The target was peptide deformylase: MALRKIVEQGEECLTKVCRPVEAFNRRLHDLLDDMAETLQNANGAGLAAPQVGVLRRACLVLDEKTEQYLELVNPVIIQQSGEQTGLEGCLSVPGKWGIVTRPNHVRVRAQDRNGKWFEVEGEGLTARAFCHEIEHLDGHLYTEHIDHFLTEEELRDYLEAEEQEAE

The starting binder was a nanobody, numbered sequentially along its chain: QLQLVESGGGLVQPGGSLRLSCAASGFTLSKYWMAWVRQPHGKGLEYIAQIFPKSGSTYYSDSVKGRFTISRDNAKNTLYLQMNSLKPEDTAMYYCAKSYVGTYGSIFYKGQGTQVTVSS

In silico complex, binder last:
């Protein structure tokens, strides 16, 4: 396992459509292992292969319930419903945040690292992460969904408001 | 209002120990991913330790693994970092951070920090 460099906004690979994974081999397994270590080291909830310079349809998403990373190879959203509006950031757009509306419930069909198909559902943060990471595989950043990046004051106000509602 | 106050830093000889504290107010610390990050002078932030809210599982960067321990006291709403076997390379400003886990676990809220200096 090794840390990989996270590619930042402005790099070409973040704008490209990733190719499907066809071989479920040692190279894929090493990529997923390296992505997991990279994501954990960055304290992140999700990471897509183009963010480490690899144009393959693979990503990791934190499952809030288990606090483990789901490995999603060739993922497709097959069902979505509801809405949630909340704070979103990206490891490829460091130090900046925006408010994004996403489905509140999302079902994904994907392959594991050995090519076996499975389905998984997510709500809340997990659903947001599914949408976010799969958009990376199509060359899109969350910044396409925001009006502006929050200022430090706006971020502080947002976080204080979230805590009051959670009482 | 949300507030994080770090303390416990200071000057220590190589091989020594320090315990950092982070008192949180305005939110329930155990509901969030909490982290210790450090910033050596003139350099960027490095996540060094984190603790997950539900499981309490911990993560450490390779630079501190085996030497540092993150913990929390939910009754006191306080996060800790026990630092052992300190090295000059550990010299930095240390911050505790409340992470928002949208799809980015970087610092949204950090305190003013506490300086740790490891020197002979």
């Amino acid at each position: 396992m090794a840390l990989r460099k996270i590619v930042e906004q402005g790099e070409e690979c973040l704008t490209k459509v990733c190719r499907p994974v066809e071989a479920f081999n040692r190279r894929l397994h090493d990529l997923l292992d390296d992505m997991a270590e990279t994501l954990q080291n960055a304290n992140g909830a999700g990471l897509a292969a183009p963010q480490v310079g690899v144009l393959r349809r693979a990503c990791l998403v934190l499952d809030e319930k288990t606090e483990q990373y789901l490995e999603l190879v060739n993922p497709v959203i097959i069902q979505q419903s509801g809405e949630q509006t909340g704070l979103e950031g990206c490891l490829s757009v460091p130090g900046k945040w925006g408010i994004v509306t996403r489905p509140n419930h999302v079902r994904v069909r994907a392959q594991d690292r050995n090519g076996k198909w499975f389905e998984v559902e997510g709500e809340g943060l997990t659903a947001r992460a599914f949408c976010h990471e799969i958009e990376h595989l199509d060359g899109h950043l969350y910044t396409e969904h925001i009006d502006h990046f929050l200022t430090e004051e706006e971020l502080r106000d947002y976080l204080e408001a979230e805590e009051q509602e959670a009482e | 209002q949300l507030q994080l106050v770090e303390s416990g830093g200071g000057l220590v000889q190589p091989g020594g120990s320090l315990r950092l504290s982070c008192a949180a107010s305005g939110f329930t610390l155990s509901k969030y991913w909490m982290a210790w990050v450090r910033q050596p002078h003139g350099k960027g932030l490095e996540y060094i330790a984190q603790i997950f809210p539900k499981s309490g599982s911990t993560y450490y960067s390779d630079s501190v693994k085996g030497r540092f321990t993150i913990s929390r006291d939910n009754a006191k709403n306080t996060l800790y970092l026990q630092m052992n076997s300190l090295k000059p390379e550990d010299t930095a400003m240390y911050y505790c951070a409340k992470s928002y886990v949208g799809t980015y676990g970087s610092i949204f809220y950090k305190g003013q920090g506490t300086q740790v200096t490891v020197s002979s």

Every structure and binding outcome here came from computation rather than measurement.

The first design combined Phe52→Pro, Ser99→Gly and Tyr109→Arg. On the target, Phe52 had rested against Glu67, Ser99 had hydrogen-bonded to Asn43, and Tyr109 had touched Leu159. For this binder, the mutations were predicted to hinder binding severely. No reliable bound arrangement emerged, so the loss could not be traced to any one of them, and the starting design was kept.

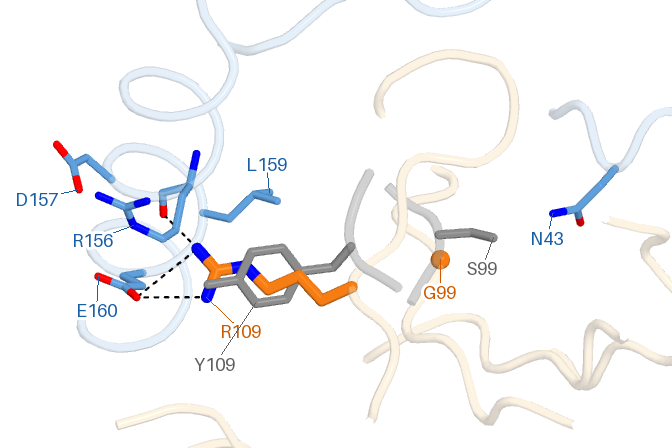
Tyr109→Arg and Ser99→Gly near target Asn43 and Leu159, with old side chains in gray, new ones in orange and target residues in blue. Dashes in these pictures mark polar contacts in a single prediction; the description keeps to bonds found in a majority of the models.

The second design carried Lys54→His, Gly102→Phe and Tyr104→Val. Lys54 had contacted target Glu67, Gly102 had only grazed the surface, and Tyr104 had lain against target Gly89, Cys90 and Leu91. With these mutations, predicted binding held about steady. His54 preserved the Glu67 contacts, Phe102 and Val104 made only glancing ones, and binder Tyr100 left target Leu87. The tyrosine at 104 may have contributed little, although opposing effects could have cancelled. The starting design remained in place.

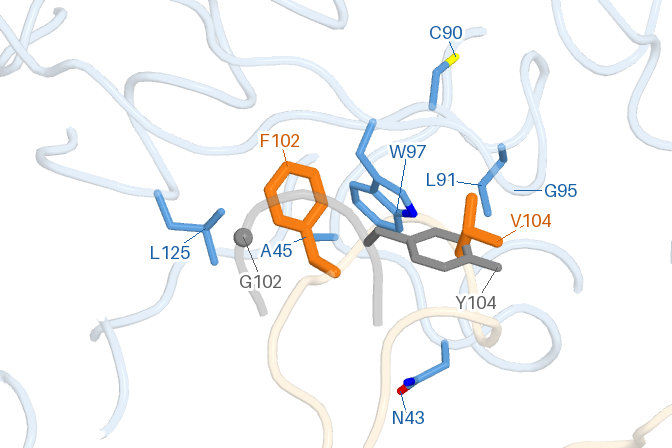
Tyr104→Val and Gly102→Phe near target Cys90, Leu91 and Leu125, with the old binder laid onto the new pose.

Tyr104→Asp alone replaced the same ring, beside target Gly89, Cys90 and Leu91, with a short acidic side chain. If tested, this design was expected to come out ahead of the starting one. Asp104 hydrogen-bonded to target Gln51, His132, His136 and the backbone of Leu91, while binder Gly102 gained a backbone bond to target Gly89. A carboxylate can accept several hydrogen bonds at once, which probably suited this polar pocket well enough to outweigh the like charge of target Glu133 nearby. The mutation was carried forward.

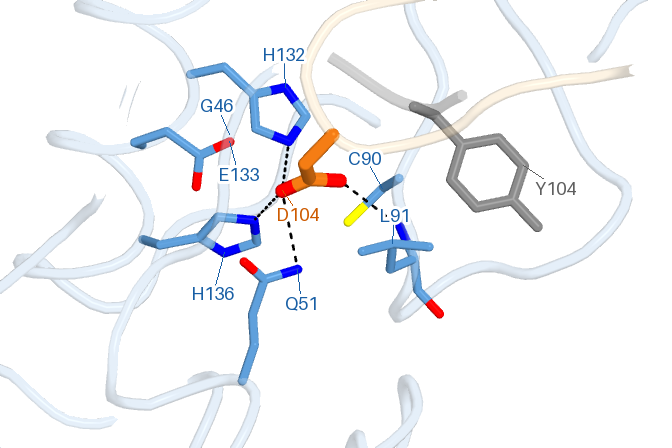
Tyr104→Asp among target Gln51, Leu91, His132, Glu133 and His136.

Next came Val101→Asn, Thr103→Leu and Gly105→Phe. Val101 had touched target Gly44 and Ala45, Thr103 had hydrogen-bonded to target Ala45, Gly89 and His132, and Gly105 had shared a backbone bond with Gly89. In the prediction, the combination seemed to hurt binding. Asn101 scarcely reached the target, Leu103 retained only a contact with target Glu88, and Phe105 lay against target residues 43 to 45. Binder Asp104 also lost its bond to target Gln51. The added bulk may have disturbed the loop's hydrogen-bond network, and the mutations were dropped.

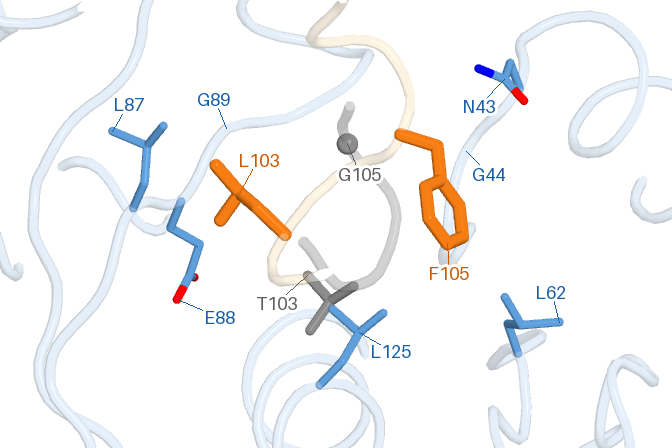
Thr103→Leu and Gly105→Phe near target Asn43, Gly44, Glu88 and Gly89, with the old binder laid onto the new pose.

Another design joined Gln50→Glu, Phe52→Arg and Val101→Ile. On the target, Gln50 had hydrogen-bonded to Gln40 and Asn43, Phe52 had covered Leu62 and Glu67, and Val101 had met Gly44 and Ala45. The mutations rendered the modelled binder less sticky toward the target. Glu50 bonded only to Gln40, Arg52 gave up Leu62 while bonding to target Gln40, Glu67 and Tyr69, and Ile101 reached target Leu125. The new polar contacts apparently did not repay those lost with Leu62 and Asn43. The best design so far was unchanged.

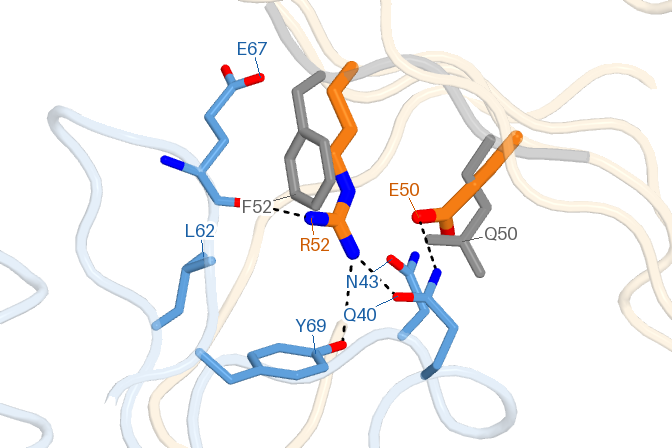
Phe52→Arg and Gln50→Glu near target Gln40, Asn43, Leu62, Glu67 and Tyr69.

Phe52→His changed only the ring that lay on target Leu62 and Glu67. For this binder, the mutation was predicted to hinder binding greatly, and it was not kept. The complex could not be modelled with confidence. Histidine is smaller and more polar than phenylalanine, so the result suggested a need for a hydrophobic ring here, consistent with the earlier proline and arginine designs.

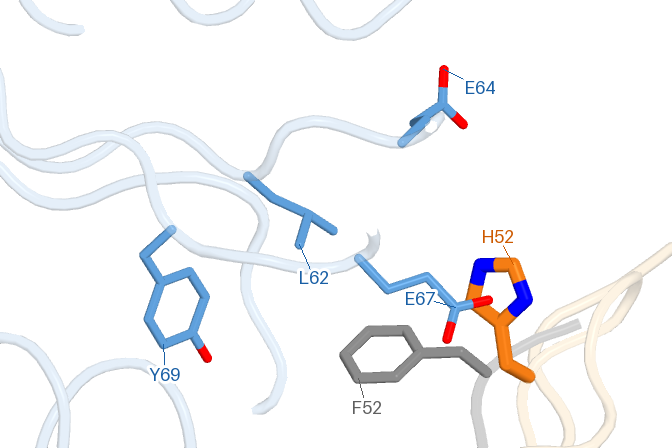
Phe52→His near target Leu62, Glu64, Glu67 and Tyr69.

Asp104→Leu, Ser106→Pro and Ile107→Lys were then made together. Asp104 had occupied the polar pocket, Ser106 had bonded to the backbone of target Ala42 and Asn43, and Ile107 had leaned on target Trp97 and Leu155. With these mutations, predicted binding weakened sharply, leaving no dependable structure to inspect. Removing the carboxylate, constraining the loop with proline and placing a charge on a hydrophobic patch could each have contributed. All three were discarded.

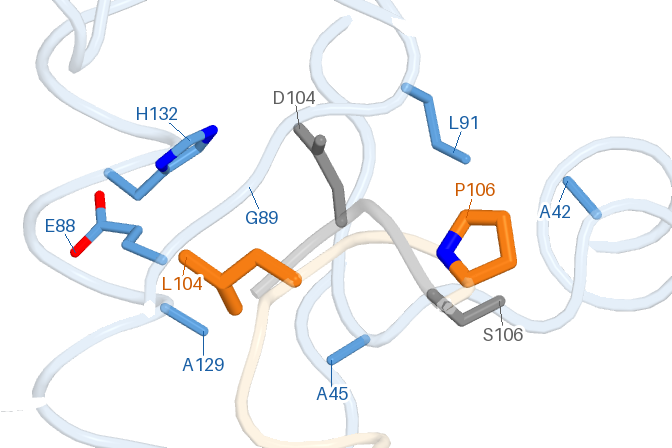
Asp104→Leu and Ser106→Pro near target Ala42, Leu91 and His132.

The following design held Trp33→Tyr, Ser55→Arg and Thr103→Arg. On the target, Trp33 had touched Asn43, Gly44 and Leu62, Ser55 had bonded to Glu67, and Thr103 had fitted against Glu88, Arg128 and His132. If tested, it was expected to fall far behind the best design so far, and it was set aside. The binder found no convincing placement. A long cation may have fitted poorly in the threonine's space beside target Arg128, but that mutation was not isolated.

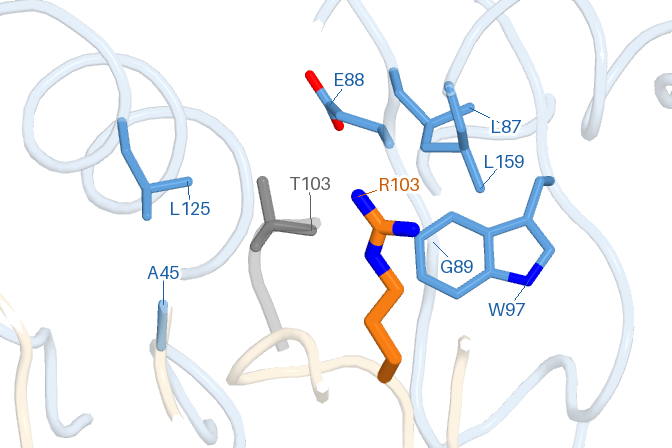
Thr103→Arg near target Ala45, Glu88 and Gly89, with the variant laid onto the earlier design's pose.

Lys31→Leu, Phe52→Tyr and Ile107→Val altered residues that had contacted, respectively, the target's Ala166 backbone, its Leu62 and Glu67, and its Trp97 and Leu155. As modelled, the set seemed to hurt binding. Neither Leu31 nor Val107 held a lasting contact, and Tyr52 gained a hydrogen bond to target Gln40 but left Leu62. Reduced hydrophobic contact was a plausible cause, and none of the mutations was retained.

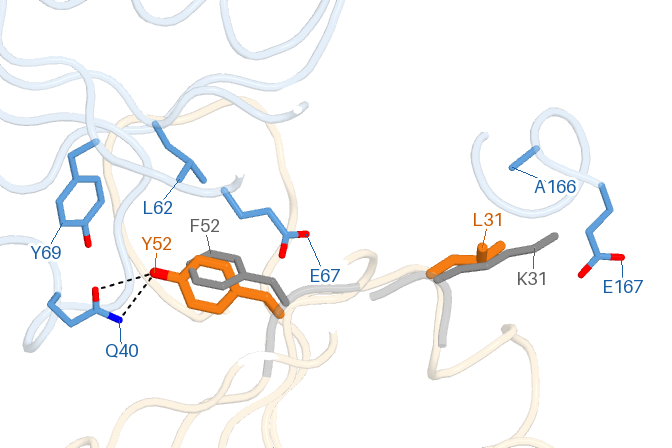
Phe52→Tyr and Lys31→Leu near target Gln40, Leu62, Glu67 and Ala166.

Asp104→Phe put an aromatic ring where the carboxylate had bonded to target Gln51, His132 and His136. The mutation rendered the binder less sticky in the prediction. Phe104 settled against target Ala45, Arg128, Ala129 and His132, but its ring could not replace those bonds, and binder Gly102 and Thr103 lost bonds to the target backbone. The pocket appeared to reward polar pairing over bulk, and Asp104 stayed.

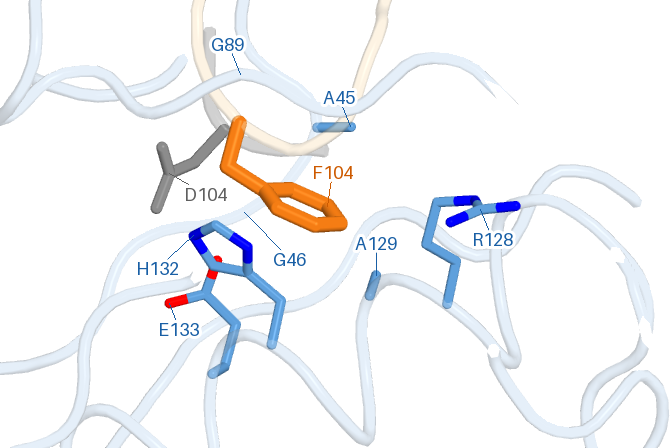
Asp104→Phe near target Ala45, Arg128, Ala129 and His132.

Gly102→Leu added a side chain to a residue that had made a backbone hydrogen bond with target Gly89. For this binder, the mutation was predicted to help binding. Leu102 nestled against target Leu87 and Trp97, and its backbone bonded to target Ala45. Binder Thr103 and Asp104 gained backbone bonds to target Gly46 and Leu91, respectively. Leucine probably covered nonpolar surface that glycine had left open, and this became the best design so far.

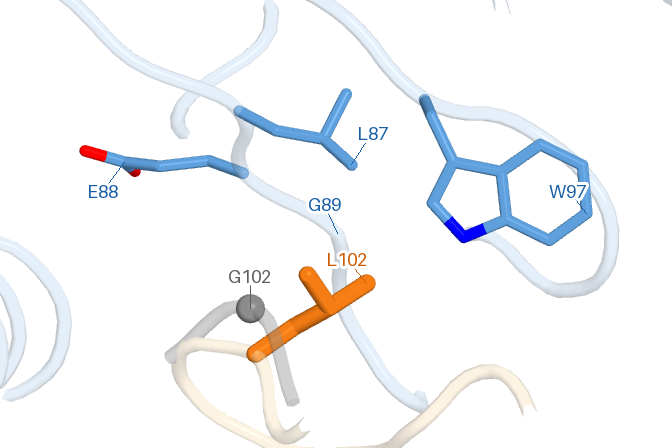
Gly102→Leu beside target Leu87, Glu88, Gly89 and Trp97.

Onto that design went Ser55→Arg, Val101→Ile and Phe108→Asp. Ser55 had bonded to target Glu67, Val101 had touched target Gly44 and Ala45, and Phe108 by then had no consistent partner. With these mutations, predicted binding improved, and all three were carried forward. Arg55 lay along target Thr66 and Glu67, Ile101 added contact with target Leu125, and Asp108 merely brushed target Asn43. The extra packing may have helped, but Arg55 and Ile101 had each appeared in a poorer design, so the credit could not be assigned.

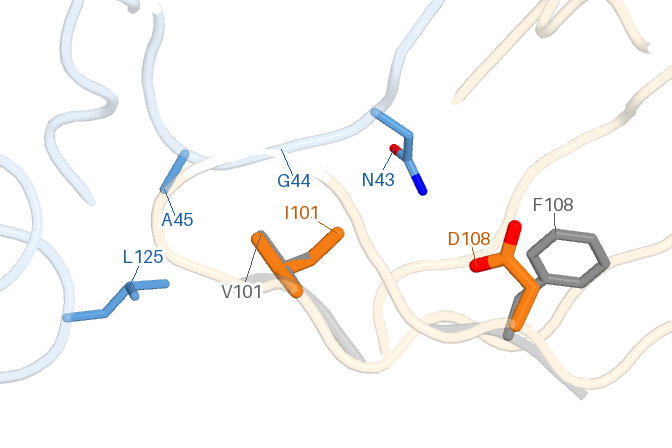
Val101→Ile and Phe108→Asp near target Asn43, Gly44, Ala45 and Leu125.

Tyr32→Arg, Tyr59→Gln and Tyr100→Phe replaced three tyrosines. On the target, Tyr32 had bonded to Glu167, Tyr59 had contacted Glu67 and Tyr69, and Tyr100 had touched Leu87 and Leu159 while bonding to Glu162. If tested, the design was expected to surpass the best design so far. Arg32 formed salt bridges with target Glu163 and Glu167, Gln59 stayed against Tyr69, and Phe100 lost the hydrogen bond but added target Tyr158. Charge pairing and broader nonpolar contact were likely contributors, though their shares were unknown. All three mutations were kept.

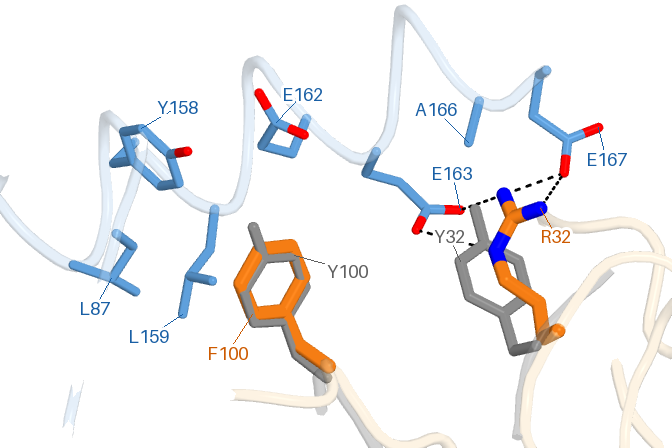
Tyr100→Phe and Tyr32→Arg near target Leu87, Tyr158, Leu159, Glu163 and Glu167.

Gln50→Asn, Phe100→Val and Leu102→Asn followed. Gln50 had bonded to target Gln40 and Asn43, Phe100 had spanned target Leu87, Tyr158, Leu159 and Glu162, and Leu102 had also touched Leu87. By the computed comparison, these mutations seemed to hurt binding. Asn50 hardly reached Gln40, Val100 kept only Leu159, and Asn102 lay against target Glu88 and Trp97. The shorter or more polar side chains apparently left the Leu87 patch and Gln40 poorly engaged, and the design was passed over.

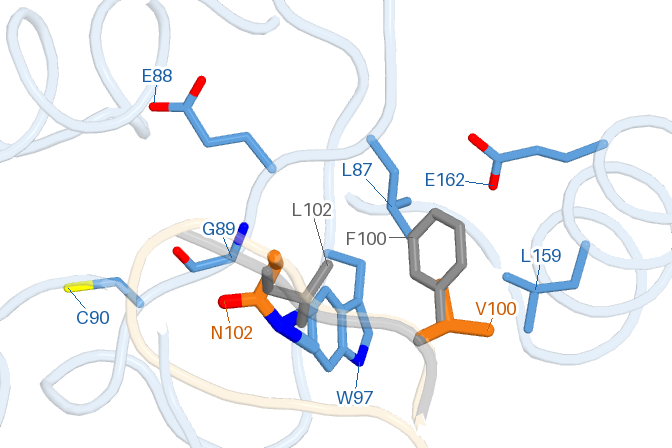
Leu102→Asn and Phe100→Val near target Leu87, Glu88, Trp97 and Leu159.

Leu102→Ile changed the branching of a residue that had touched target Leu87 and shared a backbone bond with target Ala45. The mutation rendered the modelled binder no more or less sticky to any clear degree. Ile102 lacked that bond but rested on target Leu87 and Gly89, suggesting that either isomer could cover the patch. Leucine was retained.

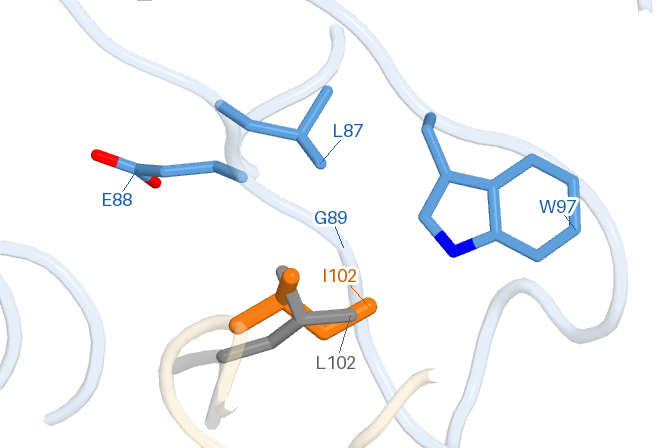
Leu102→Ile beside target Leu87, Glu88, Gly89 and Trp97.

The best design overall carried Tyr32→Arg, Ser55→Arg, Tyr59→Gln, Tyr100→Phe, Val101→Ile, Gly102→Leu, Tyr104→Asp and Phe108→Asp. It was predicted to bind far better than the starting design, with a confidently modelled interface.

Its sequence was: QLQLVESGGGLVQPGGSLRLSCAASGFTLSKRWMAWVRQPHGKGLEYIAQIFPKRGSTQYSDSVKGRFTISRDNAKNTLYLQMNSLKPEDTAMYYCAKSFILTDGSIDYKGQGTQVTVSS

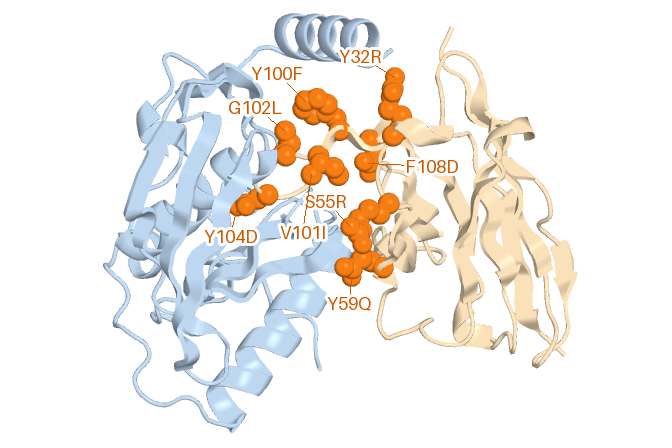
The whole final complex, with the target in pale blue, the binder in pale orange and side chains that differ from the start as orange spheres.

The predictions favored an interface centred on binder residues 100 to 104. Single mutations gave the firmest evidence, supporting aspartate at 104 for the pocket lined by target Gln51 and His132, and leucine or isoleucine at 102 against target Leu87. Outside that loop, they supported phenylalanine at 52 against target Leu62. Combined mutations pointed less directly to a small hydrogen-bonding threonine at 103, hydrophobic side chains at 100, 101 and 107, glutamine at 50 to reach target Gln40 and Asn43, and arginine at 32 opposite target Glu163 and Glu167.

The predictions disfavored designs that exchanged binder Asp104 for a nonpolar residue, enlarged residues 103 and 105, shortened the hydrophobic side chains at 100 or 107, or replaced Phe52, even with a similar but more polar ring. New hydrogen bonds accompanied a predicted gain in the polar pocket, but not at position 52, where they came at the expense of hydrophobic contact.